# Nanobody design review: the acidic, tyrosine-rich face of a gamma-glutamylcyclotransferase

A tyrosine set between two acidic residues on a helix marks this site on the target, a gamma-glutamylcyclotransferase from Mucilaginibacter. Every statement about binding here is inferred from predicted structures, and nothing is measured.

Target sequence: MEITNRFLFVYGTLLQPGNEFADYLNKHCKFINKGKVNGRLYDIGEYPGAVINNAEALFIHGGIFMMDEPEVILNIIDDYEGIGEAYDHPQEYTRELVNILTVNGAENCWMYLYNLPVSTYRQIISGDYMLYLNNAAK

Starting nanobody sequence: QVQLVESGGGLVQAGGSLRLSCAASGISFAPKHMAWYRQDPGKQRALVARILPAGNTKYDDSVKGRFTISRDNAKNTVHLQMNSLKPEDTAVYYCNAKGYGQLEGYWGQGTQVTVSS

Numbering is sequential along each chain and follows no antibody scheme. The tyrosine is target Tyr80, which meets the binder's CDR1 and CDR3 loops in the starting model. CDR2 lies against target Asp79 and the loop around target Tyr87. All substitutions are in the binder, and each round starts from the best design so far.

## CDR3 and the loops beside it

Round 1 changes Thr57 to Phe and Gly101 to Arg, and the predicted affinity trails that of the starting design. Thr57 hydrogen-bonds to target Asp88, while the Gly101 backbone bonds to target Glu20, Phe21 and Tyr80. The variant has no reliable pose, so either a lost hydroxyl or a crowded backbone could be responsible.

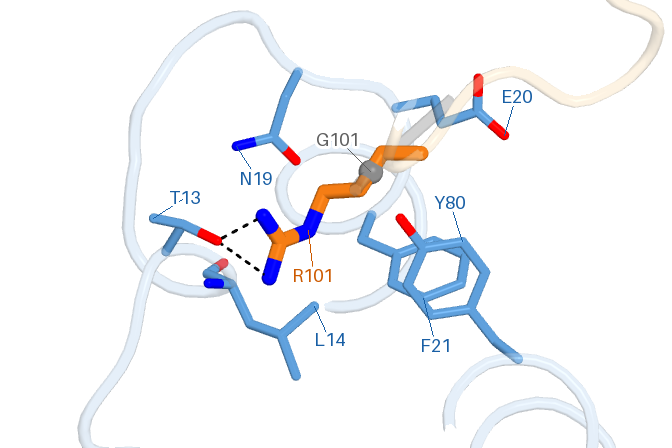
Gly101 to Arg near target Glu20, Phe21 and Tyr80, with the old residue gray, the new side chain orange and target residues blue. The close-ups each come from a single predicted structure, whose polar contacts are dashed; the text counts only contacts that most of the models share.

In round 2, Ala54 to Tyr, Tyr100 to Phe and Gln102 to Met shift predicted binding unfavorably. Ala54 rests against target Glu92, Tyr100 hydrogen-bonds to target Glu81, and Gln102 only grazes target Glu20. Phenylalanine lacks tyrosine's hydroxyl, but the variant cannot be placed with confidence and the three effects cannot be separated.

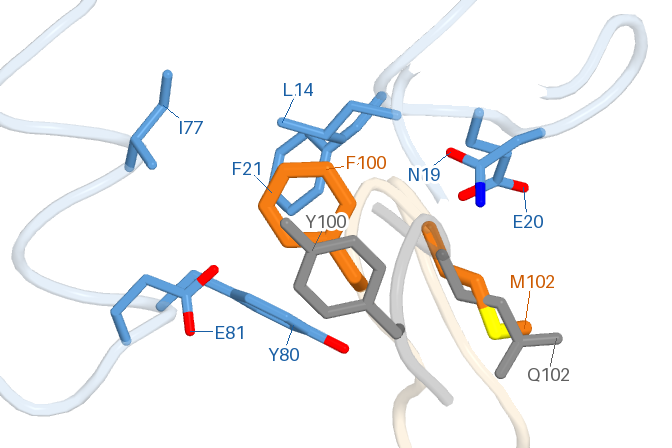
Tyr100 to Phe and Gln102 to Met, overlaid on the earlier pose near target Glu20, Tyr80 and Glu81.

In round 3, the binder carrying His33 to Leu, Ala54 to Lys and Gly101 to Tyr shows a predicted loss of affinity. His33 lies against target Tyr80 and hydrogen-bonds to its backbone, which a leucine side chain cannot do. Added bulk at 54 or 101 may also matter, and no dependable complex emerges.

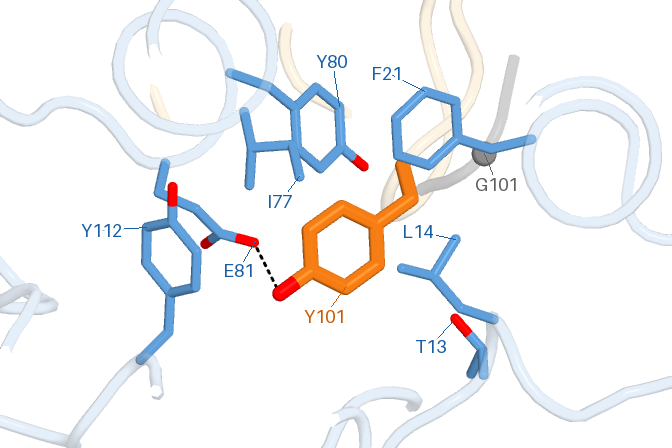
Gly101 to Tyr beside target Phe21, Tyr80 and Glu81.

Round 4, Pro31 to Ser with Leu103 to Arg, pushes predicted binding downward. Pro31 contacts target Glu46, and Leu103 covers target Glu20 and Phe21. Both substitutions put polar groups where nonpolar ones pack, a plausible cost, though the new contacts are uncertain.

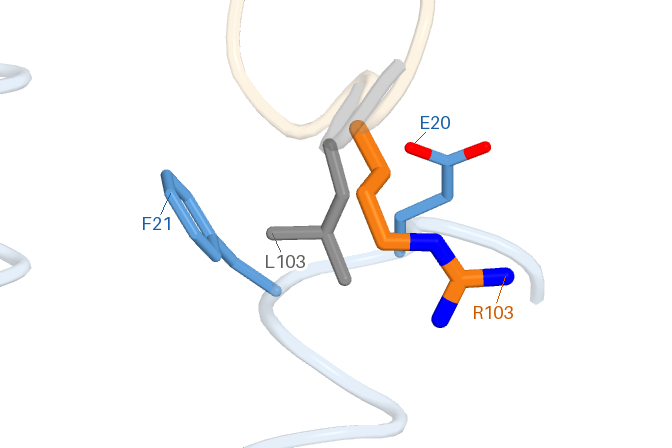
Leu103 to Arg beside target Glu20 and Phe21.

The predicted affinity conferred by Pro53 to Val and Tyr100 to Asn in round 5 trails that of the best design so far. Pro53 meets target Tyr47, and Tyr100 nestles among target Thr13, Tyr80 and Glu81. Asparagine may be too small and polar to replace that ring, but there is no trustworthy pose to check.

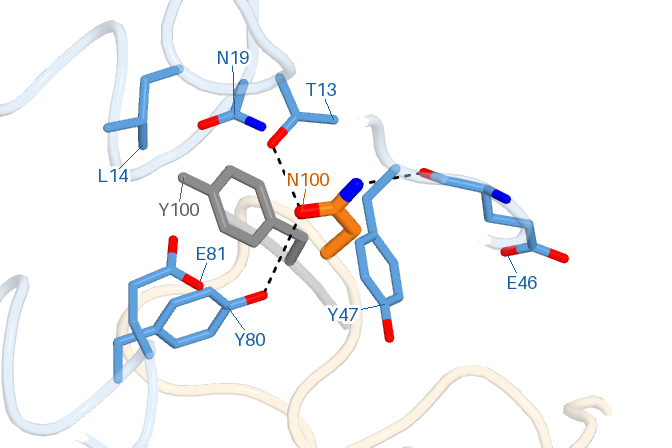
Tyr100 to Asn among target Thr13, Tyr80 and Glu81.

Gly101 to Asp, placed alone in the best design so far in round 6, shifts predicted binding unfavorably. The model no longer settles on a complex. Glycine's backbone bonds to target Glu20 and Phe21 probably need a close approach that a side chain obstructs, and charge repulsion from target Glu20 could add to the cost.

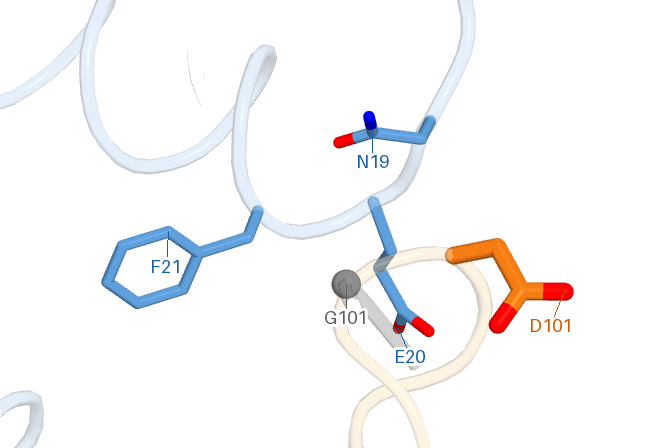
Gly101 to Asp near target Asn19, Glu20 and Phe21.

## The Asp79 and Glu20 patches of the target

In round 7, the binder with Arg50 to Trp and Gln102 to Lys loses predicted affinity. Arg50 forms a salt bridge with target Asp79 and a hydrogen bond with target Tyr87, whereas Gln102 hardly participates. The variant's placement is unresolved, but removing the charge at 50 is the likelier cause.

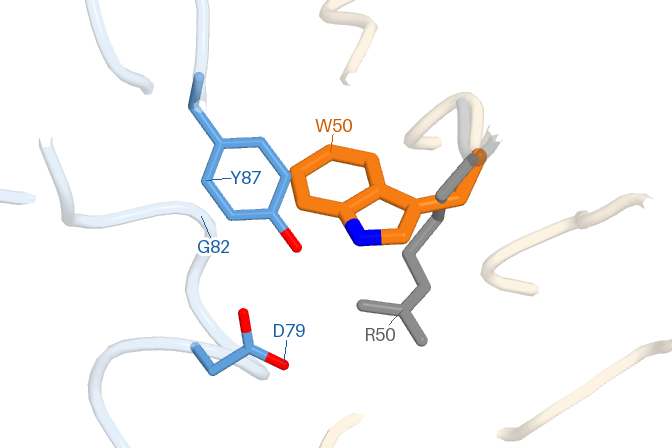
Arg50 to Trp, overlaid on the earlier pose near target Asp79 and Tyr87.

Round 8, Gly101 to Ile alone, pushes computed binding downward. No convincing pose replaces the one in which glycine bonds to target Glu20, Phe21 and Tyr80. An acidic and a hydrophobic residue now fare alike, which points to limited space or a backbone shape that favors glycine.

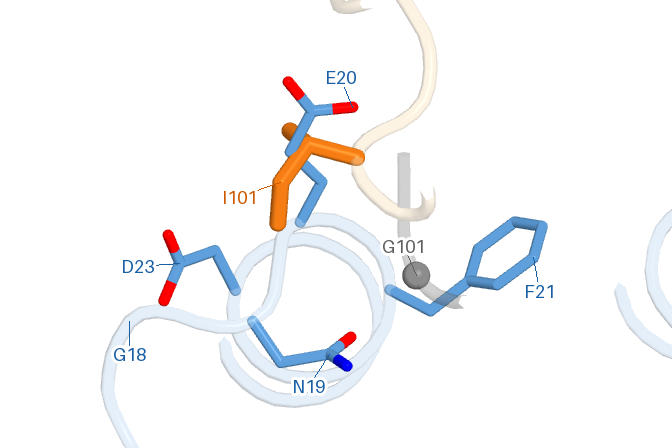
Gly101 to Ile, overlaid on the earlier pose near target Asn19, Glu20 and Phe21.

Round 9 combines Lys58 to Arg, Lys98 to Leu and Leu103 to Trp, and expected affinity falls short of the best design so far. Lys58 pairs with target Asp79 and lies along target Ala86 and Tyr87, while Lys98 has no consistent partner. Arginine keeps the charge, so altered shape at 58 or bulk at 103 may be at fault, though no firm pose shows it.

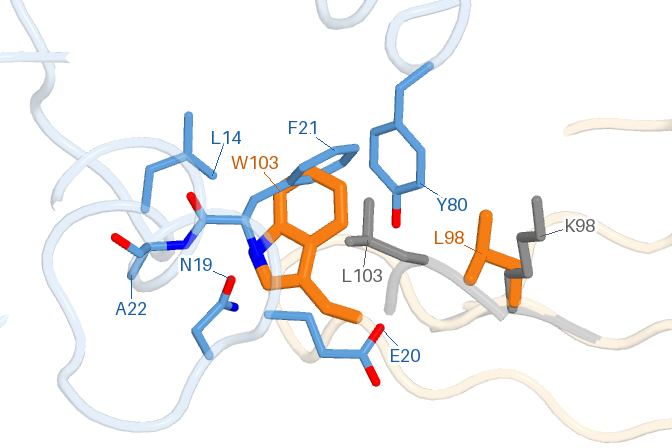
Leu103 to Trp and Lys98 to Leu, overlaid on the earlier pose near target Glu20, Phe21 and Tyr80.

In round 10, Tyr100 to Leu and Gly101 to Met move predicted binding unfavorably. Both original residues hydrogen-bond to target Tyr80 through their backbones, and the variant has no dependable placement. Losing glycine could suffice, so this says little about leucine at 100.

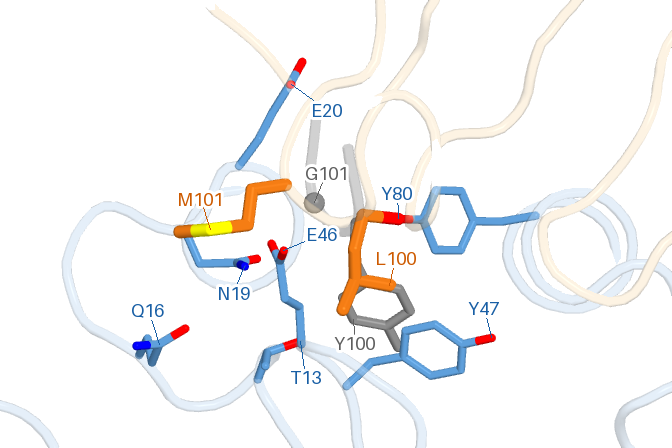
Tyr100 to Leu and Gly101 to Met near target Glu20, Tyr47 and Tyr80.

## The CDR2 edge and the CDR3 flank

In round 11, the binder carrying only Asn56 to His shows a loss of predicted affinity. Asn56 hydrogen-bonds to the backbone of target Asp88 and Pro90, and to that aspartate's side chain. The larger ring probably cannot reproduce the compact amide's geometry, and the binder's position becomes uncertain.

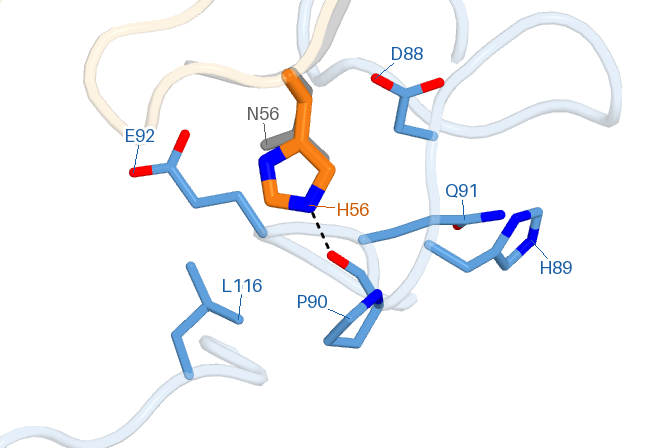
Asn56 to His beside target Asp88, His89 and Pro90.

Round 12, Thr57 to Lys with Lys98 to Trp, leaves predicted binding about where it is. Lys57 keeps the backbone bonds to target Asp88 but loses threonine's side-chain bond, and Trp98 gains packing against target Tyr80. Tyr100 loses its hydrogen bond to target Glu81, and Gly101 and Leu103 lose theirs to target Glu20. Gains and losses may cancel, and neither substitution is kept.

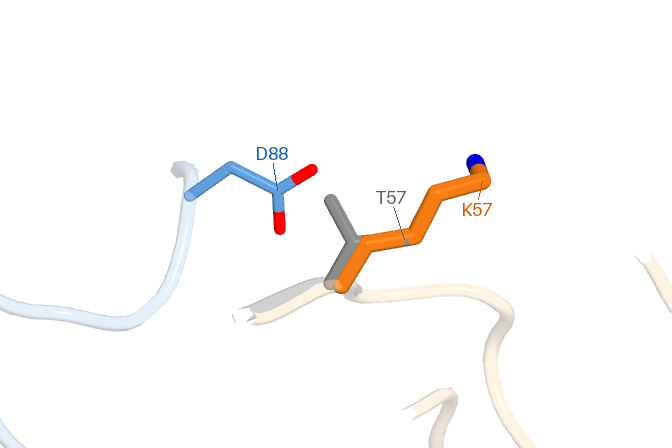
Thr57 to Lys beside target Asp88.

The computed affinity conferred by Arg50 to Met, Lys98 to Ser and Gln102 to Met in round 13 trails that of the best design so far. Of the three original residues, only Arg50 makes substantial contact, and methionine cannot replace its salt bridge to target Asp79. This echoes round 7, although neither round isolates position 50 or yields a reliable pose.

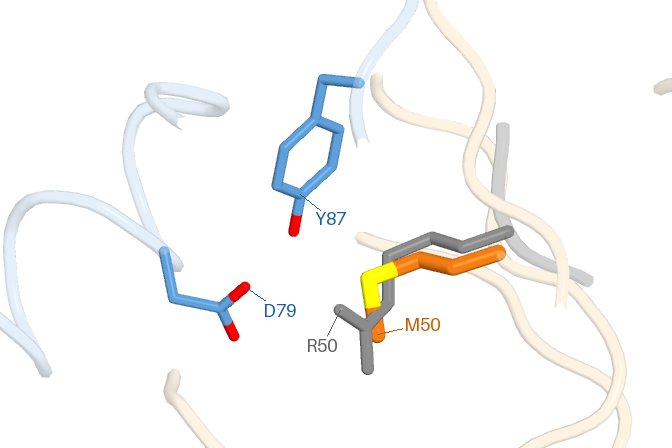
Arg50 to Met beside target Asp79 and Tyr87.

In round 14, Tyr100 to Ile, Gly101 to Lys and Leu103 to Val shift modelled binding unfavorably. They rewrite the stretch that meets target Glu20, Phe21 and Tyr80, leaving no clear bound arrangement. The loss of glycine again masks the effects of its neighbors.

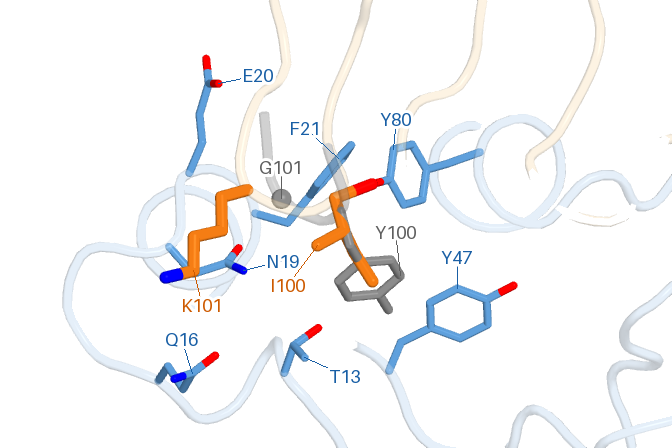
Tyr100 to Ile and Gly101 to Lys near target Glu20, Phe21 and Tyr80.

In round 15, the binder carrying Ala54 to Val, Tyr100 to Thr and Leu103 to Gln shows lower predicted affinity. Gly101 remains, yet the complex is still poorly defined. Losing the ring against target Tyr80, losing nonpolar cover on target Phe21 and crowding target Glu92 are all possible causes.

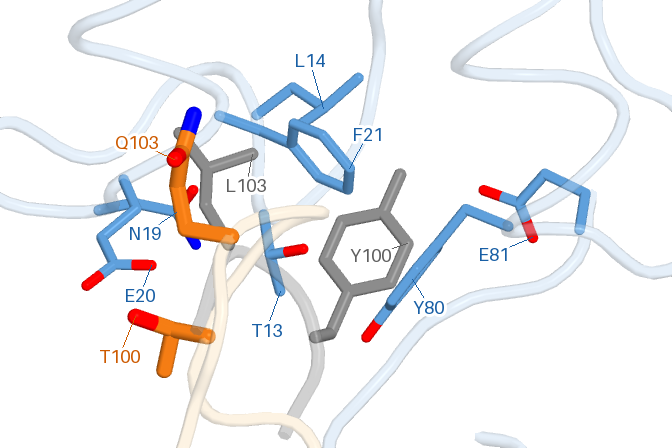
Tyr100 to Thr and Leu103 to Gln, overlaid on the earlier pose near target Phe21, Tyr80 and Glu81.

## Around target Glu46 and Tyr47

Round 16, Phe29 to Ser, pushes predicted binding upward. Phe29 has no stable contact with the target, whereas Ser29 sits against target Glu46 in place of Pro31. Binder Lys32 now reaches target Tyr80 and forms a salt bridge with target Glu81. Tyr100 gains contact with target Glu46, giving up its packing on target Thr13 and its backbone bond to target Tyr80. The small residue seems to let the loops resettle, and this variant becomes the best design so far.

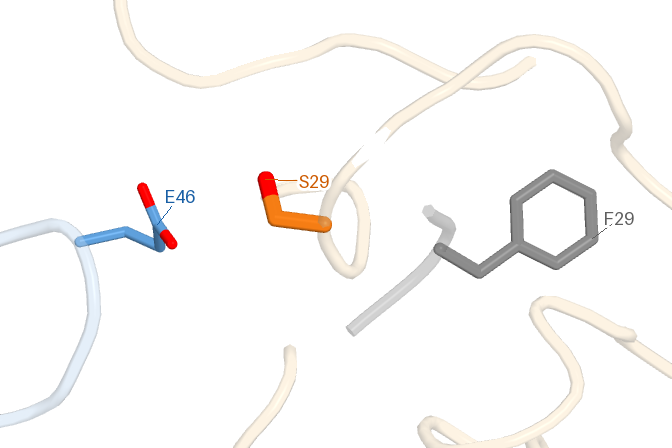
Phe29 to Ser beside target Glu46, with the old binder overlaid on the new pose.

Round 17 adds Pro53 to Val and Leu103 to Ile, and the predicted affinity exceeds that of the best design so far. Pro53 by now only brushes target Tyr47, while Val53 packs against it. Ile103 keeps leucine's contacts with target Glu20 and Phe21, and binder Lys32 gains a salt bridge to target Glu92. Both substitutions carry forward and share the credit. Valine's poorer showing in round 5 may reflect its partner there, Asn100, or the earlier CDR1.

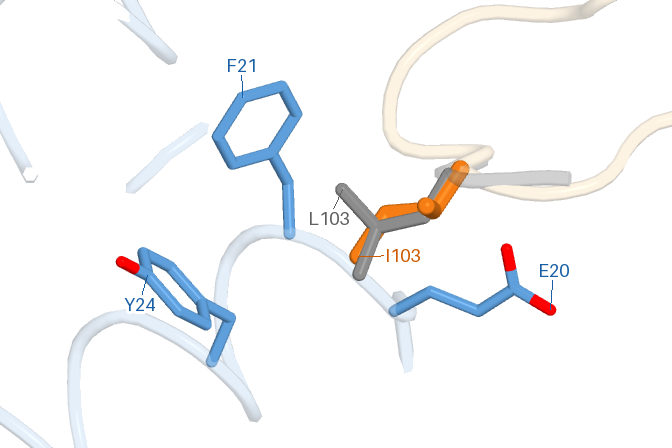
Leu103 to Ile beside target Glu20, Phe21 and Tyr24.

In round 18, Thr57 to Tyr, Lys98 to Arg and Tyr100 to Phe shift predicted binding favorably. Tyr57 keeps the backbone bonds to target Asp88 and trades a side-chain hydrogen bond for packing. Arg98 makes only glancing contact with target Phe21, Asp79 and Tyr80. Phe100 retains Tyr100's current contact with target Tyr47 but not with target Glu46, and binder Lys32 loses its bridge to target Glu92.

Unlike in round 2, Tyr100 has no hydrogen bond to target Glu81 to lose, which may make its hydroxyl dispensable. The contacts do not single out a source of the gain, and all three substitutions are kept.

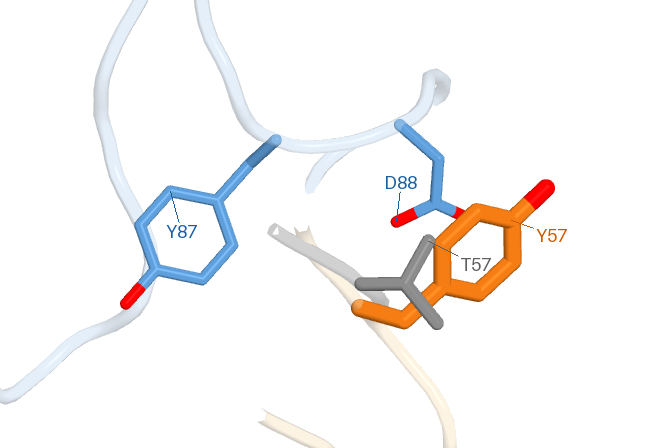
Thr57 to Tyr beside target Tyr87 and Asp88.

## The whole interface

The best design overall carries Phe29 to Ser, Pro53 to Val, Thr57 to Tyr, Lys98 to Arg, Tyr100 to Phe and Leu103 to Ile. It is predicted to bind far better than the start, with moderate confidence in the modelled interface.

Final sequence: QVQLVESGGGLVQAGGSLRLSCAASGISSAPKHMAWYRQDPGKQRALVARILVAGNYKYDDSVKGRFTISRDNAKNTVHLQMNSLKPEDTAVYYCNARGFGQIEGYWGQGTQVTVSS

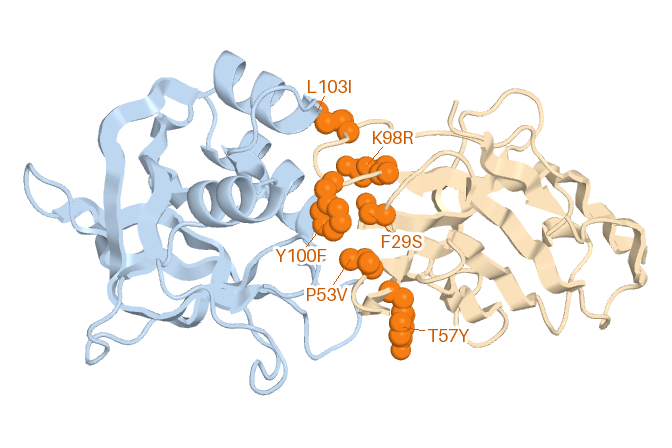
The whole final complex, with the target pale blue, the binder pale orange and side chains that differ from the start as orange spheres.

The predictions favor positive charges facing the target's acidic helix: binder Arg50 and Lys58 at target Asp79, and binder Lys32 at target Glu81, with binder His33 on target Tyr80 between them. They favor glycine at binder position 101 for backbone pairing with target Glu20 and Phe21, and asparagine over histidine at 56 beside target Pro90.

Around these anchors, the favored binder has valine at 53 and an aromatic ring at 100 against target Tyr47, plus a branched nonpolar residue at 103 against target Phe21 and Tyr24. Position 57 holds target Asp88 largely through its backbone and appears to accept varied side chains. These preferences come from combined substitutions, while the benefit of a small serine at 29 is seen on its own.

The predictions argue most clearly against adding a side chain at 101 or putting histidine at 56. More tentatively, they disfavor removing the charge at 50, losing the ring at 100 or making 103 polar.